Engineer: The target is single-stranded DNA-binding protein from Actinomycetota: MAATKNAVKKSEQLEEEVDYSLNDLLLRGRVSAPATTKELPSGDKVVEFRLIVTRAEREGVDTLDIAAWSAKIRKVALTLEGDEWIEVSGSIHRRFWQSPTGVASRWQIEAAEIVRL

The starting design is an antibody Fv: VH: DVQLQESGPSLVKPSQTLSLTCSVTGDTEKIKVWSWIRKFPGNRLEYMGYVYESGRARYNPSLKSRISITRDTSKNQYYLDLNSVTTEDTATYYCANRDGDYWGQGTLVTVSA VL: DIVLTQSPATLSVTPGNSVSLSCRASQSVRQFLHWYQQKSHESPRLLIKYANKLESGIPSRFSGSGSGTDFTLSINSVETEDFGMYFCQQGFGISYTFGGGTKLEIK

Here is the predicted structure of the unmutated complex.
């Protein structure tokens, strides 16, 4: 009868097949430094900070770029202080831009939730 | 101070969906993540999952195909749906905040034919 | 998933004596190990967060120690109100788990 699990749904659509994409991540780490606000040419605002995460299976840390786009999450992000421990739920995206040495890119995590630990 | 209360049926038949509500009152502004936990006969606890204000949820892998945790922030209510129950789902069900500071009283749900 | 093994399963003690309860994780949970008490017919009560941080309102005879994979809950001079079940819980993974519990009972 009905499929289980977020269920493979059977569609009688002409061409569309099941999209198995998932972009969902959870991080815990400490804030490197207070967040900064950036205004884009479009007028959109983003709040950015870095999250330091210890590697579980290797030496060293990952310093991860976190962006807050929604007004709710930007407001929380602006209250964060360096060395504060938080949990971030969200998605990861690659941004591209032109630099003096050619096209550059970086991965940036878009925060959907920020929770203090 | 925060108060939680579970409500829903105390008896569910096998193959049906168990649906519970957690009603929350008090100063909830600092609480961002809400959980469901159950206690089986024999004093074993199982963390079922949790949900953020955004509606994003994380589930125990053993329940992943059958569980849904949702919320209605306008009503300060959090919901558990567990599909296709069997007698092995008989347990006392608790809602709590994920930090573990606040717990409901628990509600016994018996799954029986 | 991260399995938490508690020992002993049952611990009998005379009030006034001290006890230690063990929790061992199948992999490191760093400091994300919490301790709960549950008495008969009550909801779980958080005692200790992050291995060693005593929660407000919990008597100072309770203390926690450990990190990584080996954790201990200590109760100095057990009182009659302390009898019941004790659970460890890891909050490190995406999916949280409880240990199987230790029953603390009167000797």
């Amino acid at each position: 009868m009905a499929a289980t699990k977020n269920a493979v749904k059977k569609s009688e659509q002409l061409e569309e097949e099941v999209d198995y994409s998932l972009n969902d991540l959870l991080l815990r780490g400490r804030v490197s430094a207070p967040a900064t606000t950036k205004e884009l040419p479009s007028g959109d605002k983003v709040v950015e900070f870095r999250l330091i995460v210890t590697r579980a299976e290797r030496e060293g840390v990952d310093t991860l770029d976190i962006a807050a786009w929604s007004a709710k999450i930007r407001k929380v992000a602006l209250t964060l202080e360096g060395d504060e421990w938080i949990e971030v739920s969200g998605s990861i995206h690659r941004r591209f831009w032109q630099s003096p040495t050619g096209v550059a890119s970086r991965w940036q995590i878009e925060a959907a939730e920020i929770v203090r630990l | 101070d925060v108060q939680l209360q579970e409500s829903g049926p105390s008896l569910v038949k096998p193959s049906q969906t168990l649906s519970l509500t957690c009603s929350v009152t008090g100063d909830t502004e600092k609480i961002k993540v809400w959980s469901w936990i159950r206690k089986f006969p024999g004093n074993r606890l199982e963390y079922m999952g949790y949900v953020y204000e955004s509606g994003r949820a994380r589930y125990n892998p053993s329940l992943k195909s059958r569980i849904s945790i949702t919320r209605d922030t306008s009503k300060n209510q959090y919901y558990l749906d567990l599909n296709s129950v069997t007698t092995e789902d008989t347990a006392t069900y608790y809602c709590a905040n994920r930090d573990g500071d606040y717990w409901g009283q628990g509600t016994l749900v018996t799954v029986s034919a | 998933d991260i399995v938490l093994t508690q020992s002993p399963a049952t611990l009998s003690v005379t009030p006034g004596n001290s006890v230690s309860l063990s929790c061992r994780a199948s992999q490191s949970v760093r400091q994300f190990l919490h301790w709960y008490q549950q008495k008969s017919h009550e909801s779980p009560r958080l005692l200790i967060k992050y291995a060693n941080k005593l929660e407000s309102g919990i008597p100072s005879r309770f203390s926690g120690s450990g990190s990584g994979t080996d954790f201990t809950l200590s109760i100095n001079s057990v009182e009659t109100e302390d009898f019941g079940m004790y659970f460890c819980q890891q909050g490190f993974g995406i999916s949280y788990t409880f240990g199987g519990g230790t029953k603390l009972e009167i000797k």

How does it sit?

Analyst: All structures and binding effects here are predictions rather than measurements, so they may be mistaken. Residues are numbered sequentially along each chain, not by an antibody scheme.

The Fv lies mainly against the target's strands. In CDR-H2, heavy-chain Y52 hydrogen-bonds to target E87, while heavy-chain R56 and R58 form salt bridges with target D24. Heavy-chain R98 in CDR-H3 also pairs with target E87. The light chain gathers around target R28 and reaches target L26 and L117.

Engineer: The first trial makes light-chain F32->L, Y50->F and G93->L. What happens?

Analyst: Light-chain F32 in CDR-L1 rests against target R28 and L117. Light-chain Y50 in CDR-L2 grazes target L117, and light-chain G93 in CDR-L3 grazes target R28. The set is predicted to destabilize the complex, so the start remains the running best. No reliable pose emerges. Losing an aromatic face against arginine may matter, but no mutation is isolated.

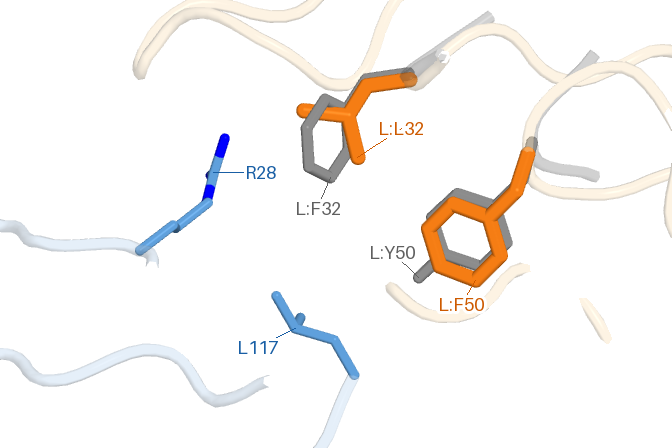
Light-chain F32->L and Y50->F beside target R28 and L117, with old side chains gray, new ones orange and target residues blue. Only one of the repeated predictions is pictured each time, with dashes for its possible hydrogen bonds; the text goes by what most predictions agree on, which may be fewer bonds.

Engineer: What about heavy-chain R56->K alone?

Analyst: Besides pairing with target D24, the arginine lies against target G90 and A112. The mutation is predicted to be beneficial and enters the running best. Lysine keeps the salt bridge and gives up the packing, while heavy-chain R58 gains contact with target L26. A slimmer cation may let its neighbor settle better.

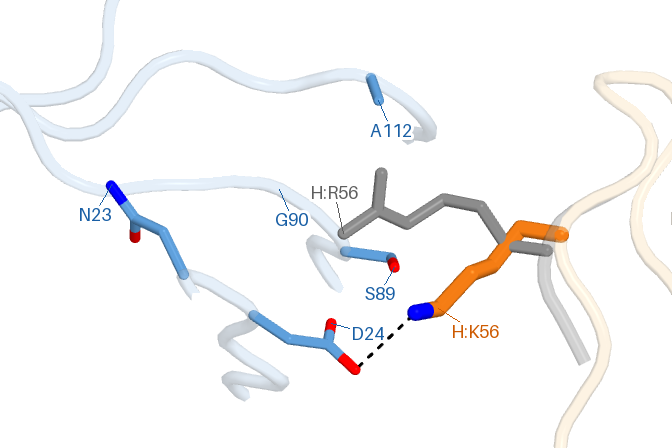
Heavy-chain R56->K with target N23, D24, S89, G90 and A112.

Engineer: How do light-chain R30->Q, G91->Y and G93->D fare?

Analyst: Light-chain R30 in CDR-L1 skims target T54, R55 and A56. In CDR-L3, G91 makes a backbone hydrogen bond with target R28, which light-chain G93 only brushes. The predicted effect is strongly negative, and the running best stands. The variant cannot be placed with confidence, though replacing both glycines could crowd or stiffen the loop.

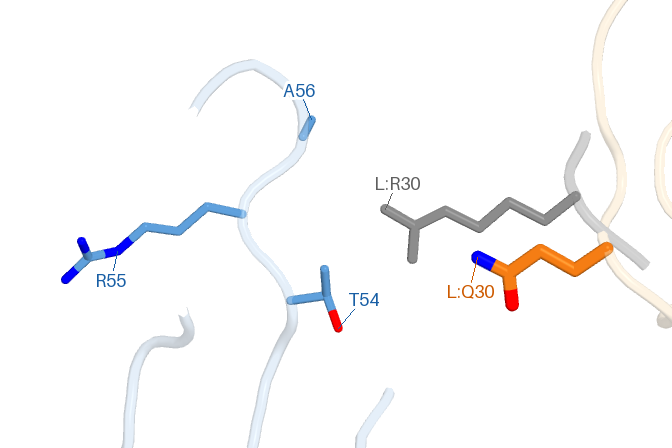
Light-chain R30->Q near target T54, R55 and A56.

Engineer: And light-chain G91->S by itself, at that backbone bond to target R28?

Analyst: It is predicted to be neutral and is not carried forward. Serine keeps the bond. Target R28 loses a hydrogen bond from light-chain Y96, but is also no longer close to the like charge of heavy-chain R98. Those changes may offset each other, and a small side chain appears to fit.

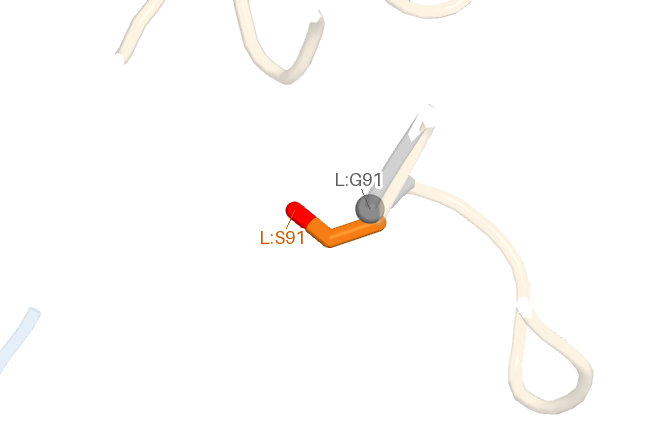
Close-up of light-chain G91->S.

Engineer: What comes of heavy-chain V33->E and K56->F with light-chain F32->L?

Analyst: Heavy-chain V33 in CDR-H1 touches target V115, heavy-chain K56 pairs with target D24, and light-chain F32 leans on target R28. This trial is predicted to be severely damaging and is dropped. With no dependable pose, I can only infer a cost from putting charge against valine and removing a salt bridge and the light-chain ring.

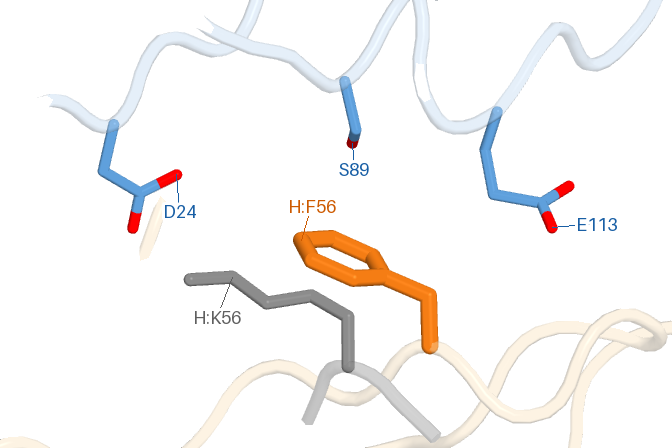
Heavy-chain K56->F with target D24, S89 and E113.

Engineer: Next are heavy-chain E29->S, E53->D and K56->R.

Analyst: Heavy-chain E29 in CDR-H1 has no steady target partner, while heavy-chain E53 and K56 form salt bridges with target K72 and D24, respectively. The combination is predicted to be deleterious, leaving the running best unchanged. Its contacts are uncertain, but restoring arginine reverses an earlier gain, and aspartate has less reach than glutamate.

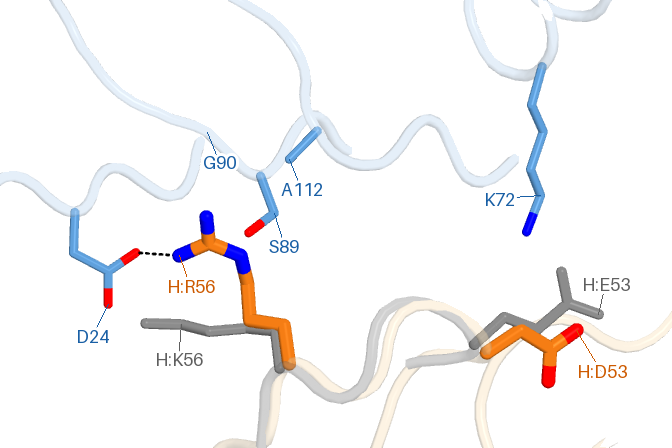
Heavy-chain K56->R and E53->D with target D24, K72, S89, G90 and A112.

Engineer: What about heavy-chain S54->Y with light-chain F32->W and I94->S?

Analyst: Heavy-chain S54 in CDR-H2 hydrogen-bonds to target E113 through both side chain and backbone. Light-chain F32 meets target R28, and light-chain I94 in CDR-L3 meets target L26. Together the mutations are predicted to stabilize the complex, and all are kept.

The tyrosine retains the backbone bond, hydrogen-bonds to target S89 and covers target S89, A112 and E113. Tryptophan spans target R28 and L117, while the new serine hardly reaches target L26. Broader aromatic packing may outweigh the costs: heavy-chain R58 loses hydrogen bonds to target L25 and S89, and heavy-chain K32 and E53 now sit near like charges.

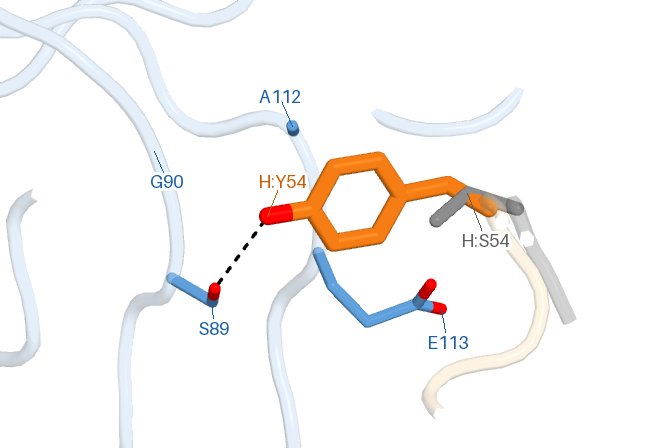
Heavy-chain S54->Y with target S89, G90, A112 and E113.

Engineer: And heavy-chain K32->Q with light-chain Y50->F?

Analyst: Heavy-chain K32 in CDR-H1 sits near the positive target K72, and light-chain Y50 grazes target L117. The pair is predicted to be advantageous and joins the running best. Glutamine hydrogen-bonds to target E113 and the backbone of target I114, and rests on target V115. Heavy-chain R58 regains its bond to target S89. The phenylalanine has no steady contact, so trading repulsion for hydrogen bonds is the likelier explanation, though it is not isolated.

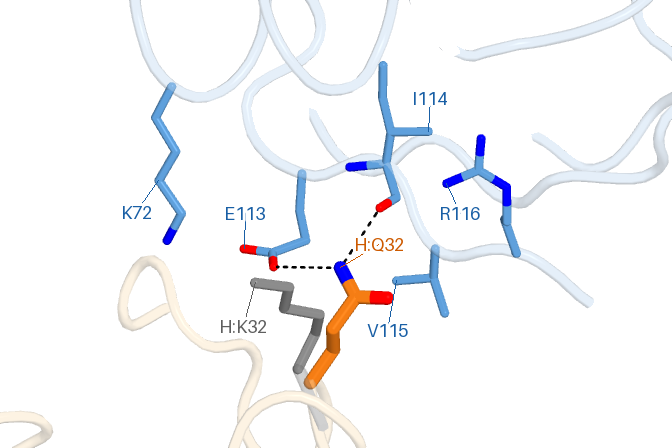
Heavy-chain K32->Q with target K72, E113, I114, V115 and R116.

Engineer: How about heavy-chain E53->D, Y54->Q and R98->V?

Analyst: Heavy-chain E53 pairs with target K72, close to target E113. Heavy-chain Y54 covers the patch around target S89, and heavy-chain R98 pairs with target E87 near target R28. The set is predicted to destabilize the complex greatly and is discarded. Its pose is unresolved, but valine cannot replace the salt bridge to target E87, which may contribute.

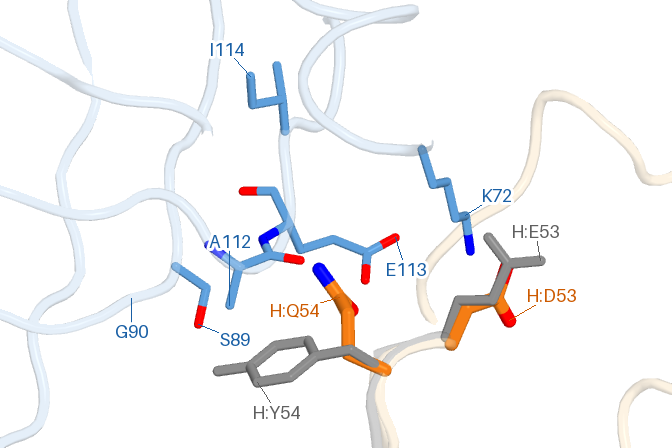
Heavy-chain Y54->Q and E53->D laid onto the earlier design's pose, with target K72, S89, A112 and E113.

Engineer: What do heavy-chain Y52->N and Y54->E do alongside light-chain G91->L?

Analyst: Heavy-chain Y52 bonds to target E87 and lies across target E87, S89, E113 and V115. Heavy-chain Y54 also contacts target S89 and E113, and light-chain G91 bonds to target R28. The predicted effect is sharply negative, so none is kept. No trustworthy arrangement is available. Plausible costs include losing both rings and placing an acid near target E113.

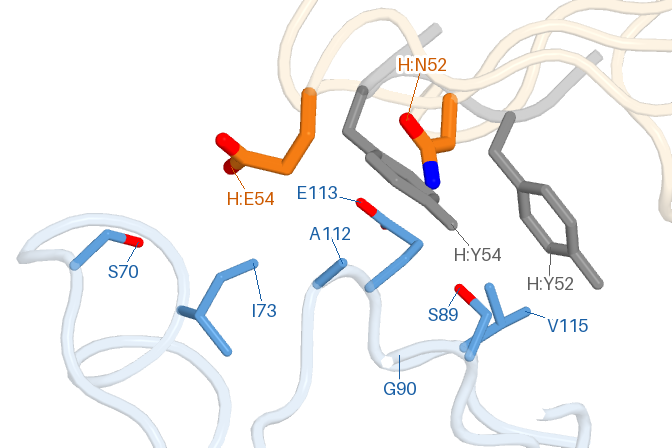
Heavy-chain Y52->N and Y54->E with target residues including S89, A112, E113 and V115.

Engineer: And heavy-chain Y52->G and R98->K with light-chain F92->L?

Analyst: Both heavy-chain residues engage target E87, and light-chain F92 in CDR-L3 makes a backbone hydrogen bond with target R28. This is predicted to be highly deleterious, and the running best holds. The new contacts cannot be assigned. Glycine removes the tyrosine's whole side chain, and lysine may not reproduce arginine's geometry.

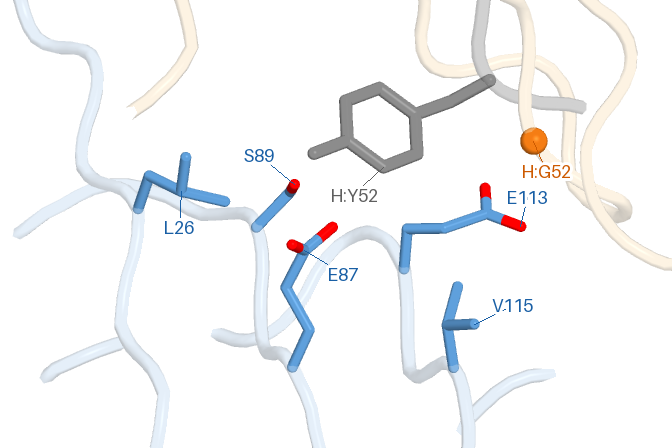
Heavy-chain Y52->G with target L26, E87, S89, E113 and V115.

Engineer: What follows from heavy-chain E29->S and Y54->A with light-chain Y96->F?

Analyst: Heavy-chain E29 still lacks a steady partner, heavy-chain Y54 contacts target S89, A112 and E113, and light-chain Y96 in CDR-L3 brushes target R28. The trial is predicted to be beneficial and becomes the running best.

Alanine keeps only the backbone bond to target E113, and heavy-chain G55 adds another. Heavy-chain Q32 shifts its hydrogen bond from the backbone of target I114 to that of target R116, and packs there. Heavy-chain E53 loses both its salt bridge to target K72 and its closeness to target E113. The new serine and phenylalanine engage no more than their predecessors. A smaller side chain may let CDR-H2 settle against the strand, but no single mutation can take the credit.

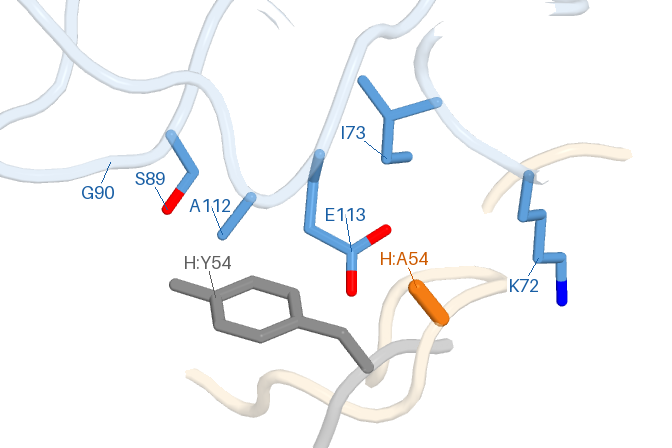
Heavy-chain Y54->A with target K72, I73, S89, G90, A112 and E113.

Engineer: What about heavy-chain Y52->I with light-chain S94->K and F96->Y?

Analyst: Heavy-chain Y52 still bonds to target E87 and covers target S89, E113 and V115. Light-chain S94 and F96 lightly touch target L26 and R28, respectively. The mutations are predicted to be very damaging and are left out. No clear pose explains why, though branched isoleucine offers neither a flat ring nor a hydroxyl.

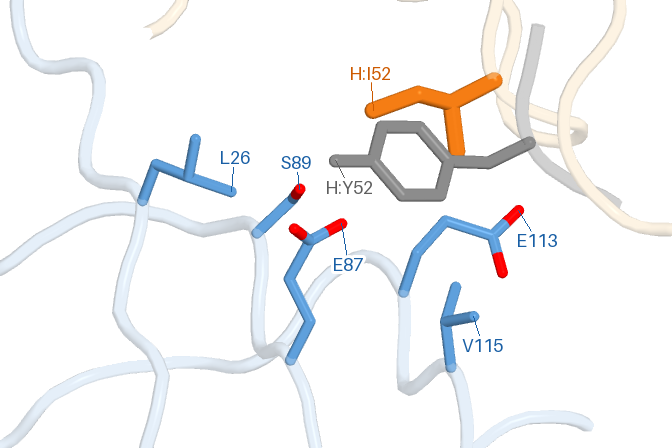
Heavy-chain Y52->I with target L26, E87, S89, E113 and V115.

Engineer: And light-chain R30->V alone?

Analyst: In the running best, that arginine hydrogen-bonds to target T54. Valine is predicted to be tolerated, with essentially no change, and is not adopted. It makes no steady contact, while heavy-chain E53 regains its salt bridge to target K72. The lost bond seems dispensable or compensated.

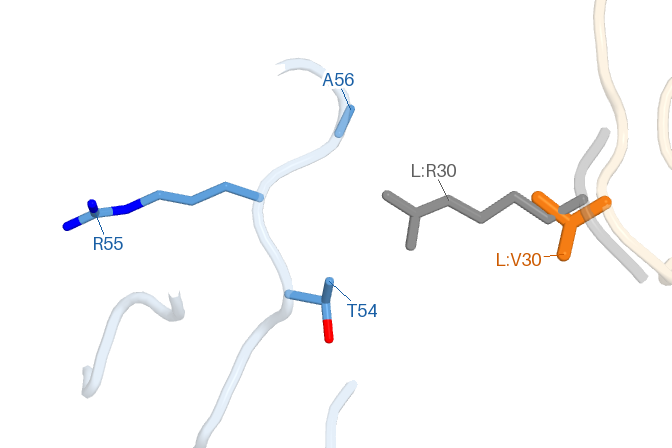
Light-chain R30->V near target T54, R55 and A56.

Engineer: How do heavy-chain Y52->F and light-chain F96->W fare?

Analyst: The tyrosine bonds to target E87 while packing beside it, and light-chain F96 skims target R28. The pair is predicted to destabilize the complex substantially, so the running best stays. Heavy-chain F52 keeps the packing against target S89, E113 and V115 but loses the hydrogen bond, and tryptophan still only skims target R28.

Heavy-chain K56 trades its contacts with target E113 for a bond to target S89, heavy-chain Q32 stops packing against target R116, and heavy-chain E53 pairs with target K72 again. The missing hydroxyl is a likely cause, but tryptophan's bulk could also contribute.

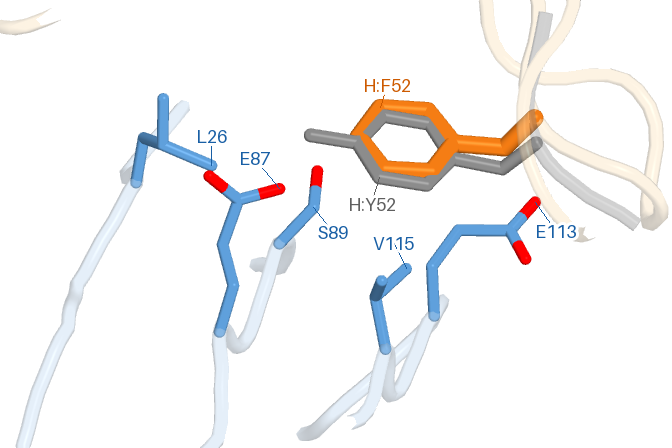
Heavy-chain Y52->F with target L26, E87, S89, E113 and V115.

Engineer: Which design is best overall?

Analyst: The predictions favor this one: VH: DVQLQESGPSLVKPSQTLSLTCSVTGDTSKIQVWSWIRKFPGNRLEYMGYVYEAGKARYNPSLKSRISITRDTSKNQYYLDLNSVTTEDTATYYCANRDGDYWGQGTLVTVSA VL: DIVLTQSPATLSVTPGNSVSLSCRASQSVRQWLHWYQQKSHESPRLLIKFANKLESGIPSRFSGSGSGTDFTLSINSVETEDFGMYFCQQGFGSSFTFGGGTKLEIK

It carries heavy-chain E29->S, K32->Q, S54->A and R56->K, with light-chain F32->W, Y50->F, I94->S and Y96->F. Their predicted effect relative to the start is strongly positive, with moderate confidence in the modelled interface.

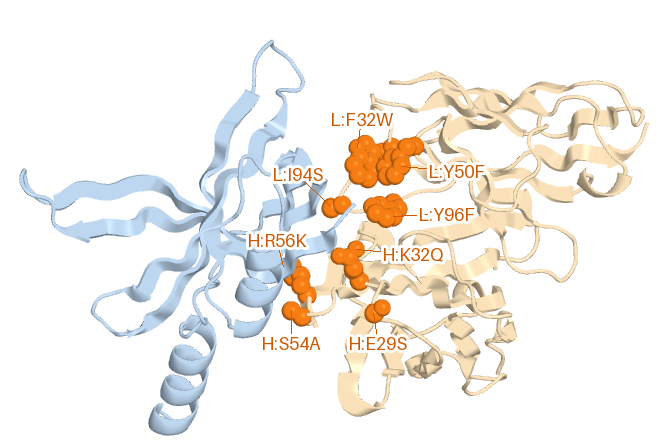
The whole final complex, with the target pale blue, the binder pale orange and side chains that differ from the start as orange spheres.

Engineer: What does this target want from a binder?

Analyst: The predictions favor heavy-chain Y52 and R98 at target E87, and the cations of heavy-chain K56 and R58 at target D24. Along target E113 to R116, they favor backbone hydrogen bonds from CDR-H2, a neutral polar heavy-chain Q32 and a hydrophobic heavy-chain V33. Heavy-chain position 54 accepts serine, tyrosine or alanine, each keeping its backbone bond. Target R28 suits an aromatic light-chain residue 32 and backbone bonds from light-chain positions 91 and 92.

They disfavor combinations that replace heavy-chain Y52 or R98, put leucine at light-chain position 32, or add a bulky side chain at light-chain position 91. Most of these preferences are inferred from grouped mutations; lysine over arginine at heavy-chain position 56 is the only predicted gain isolated on its own.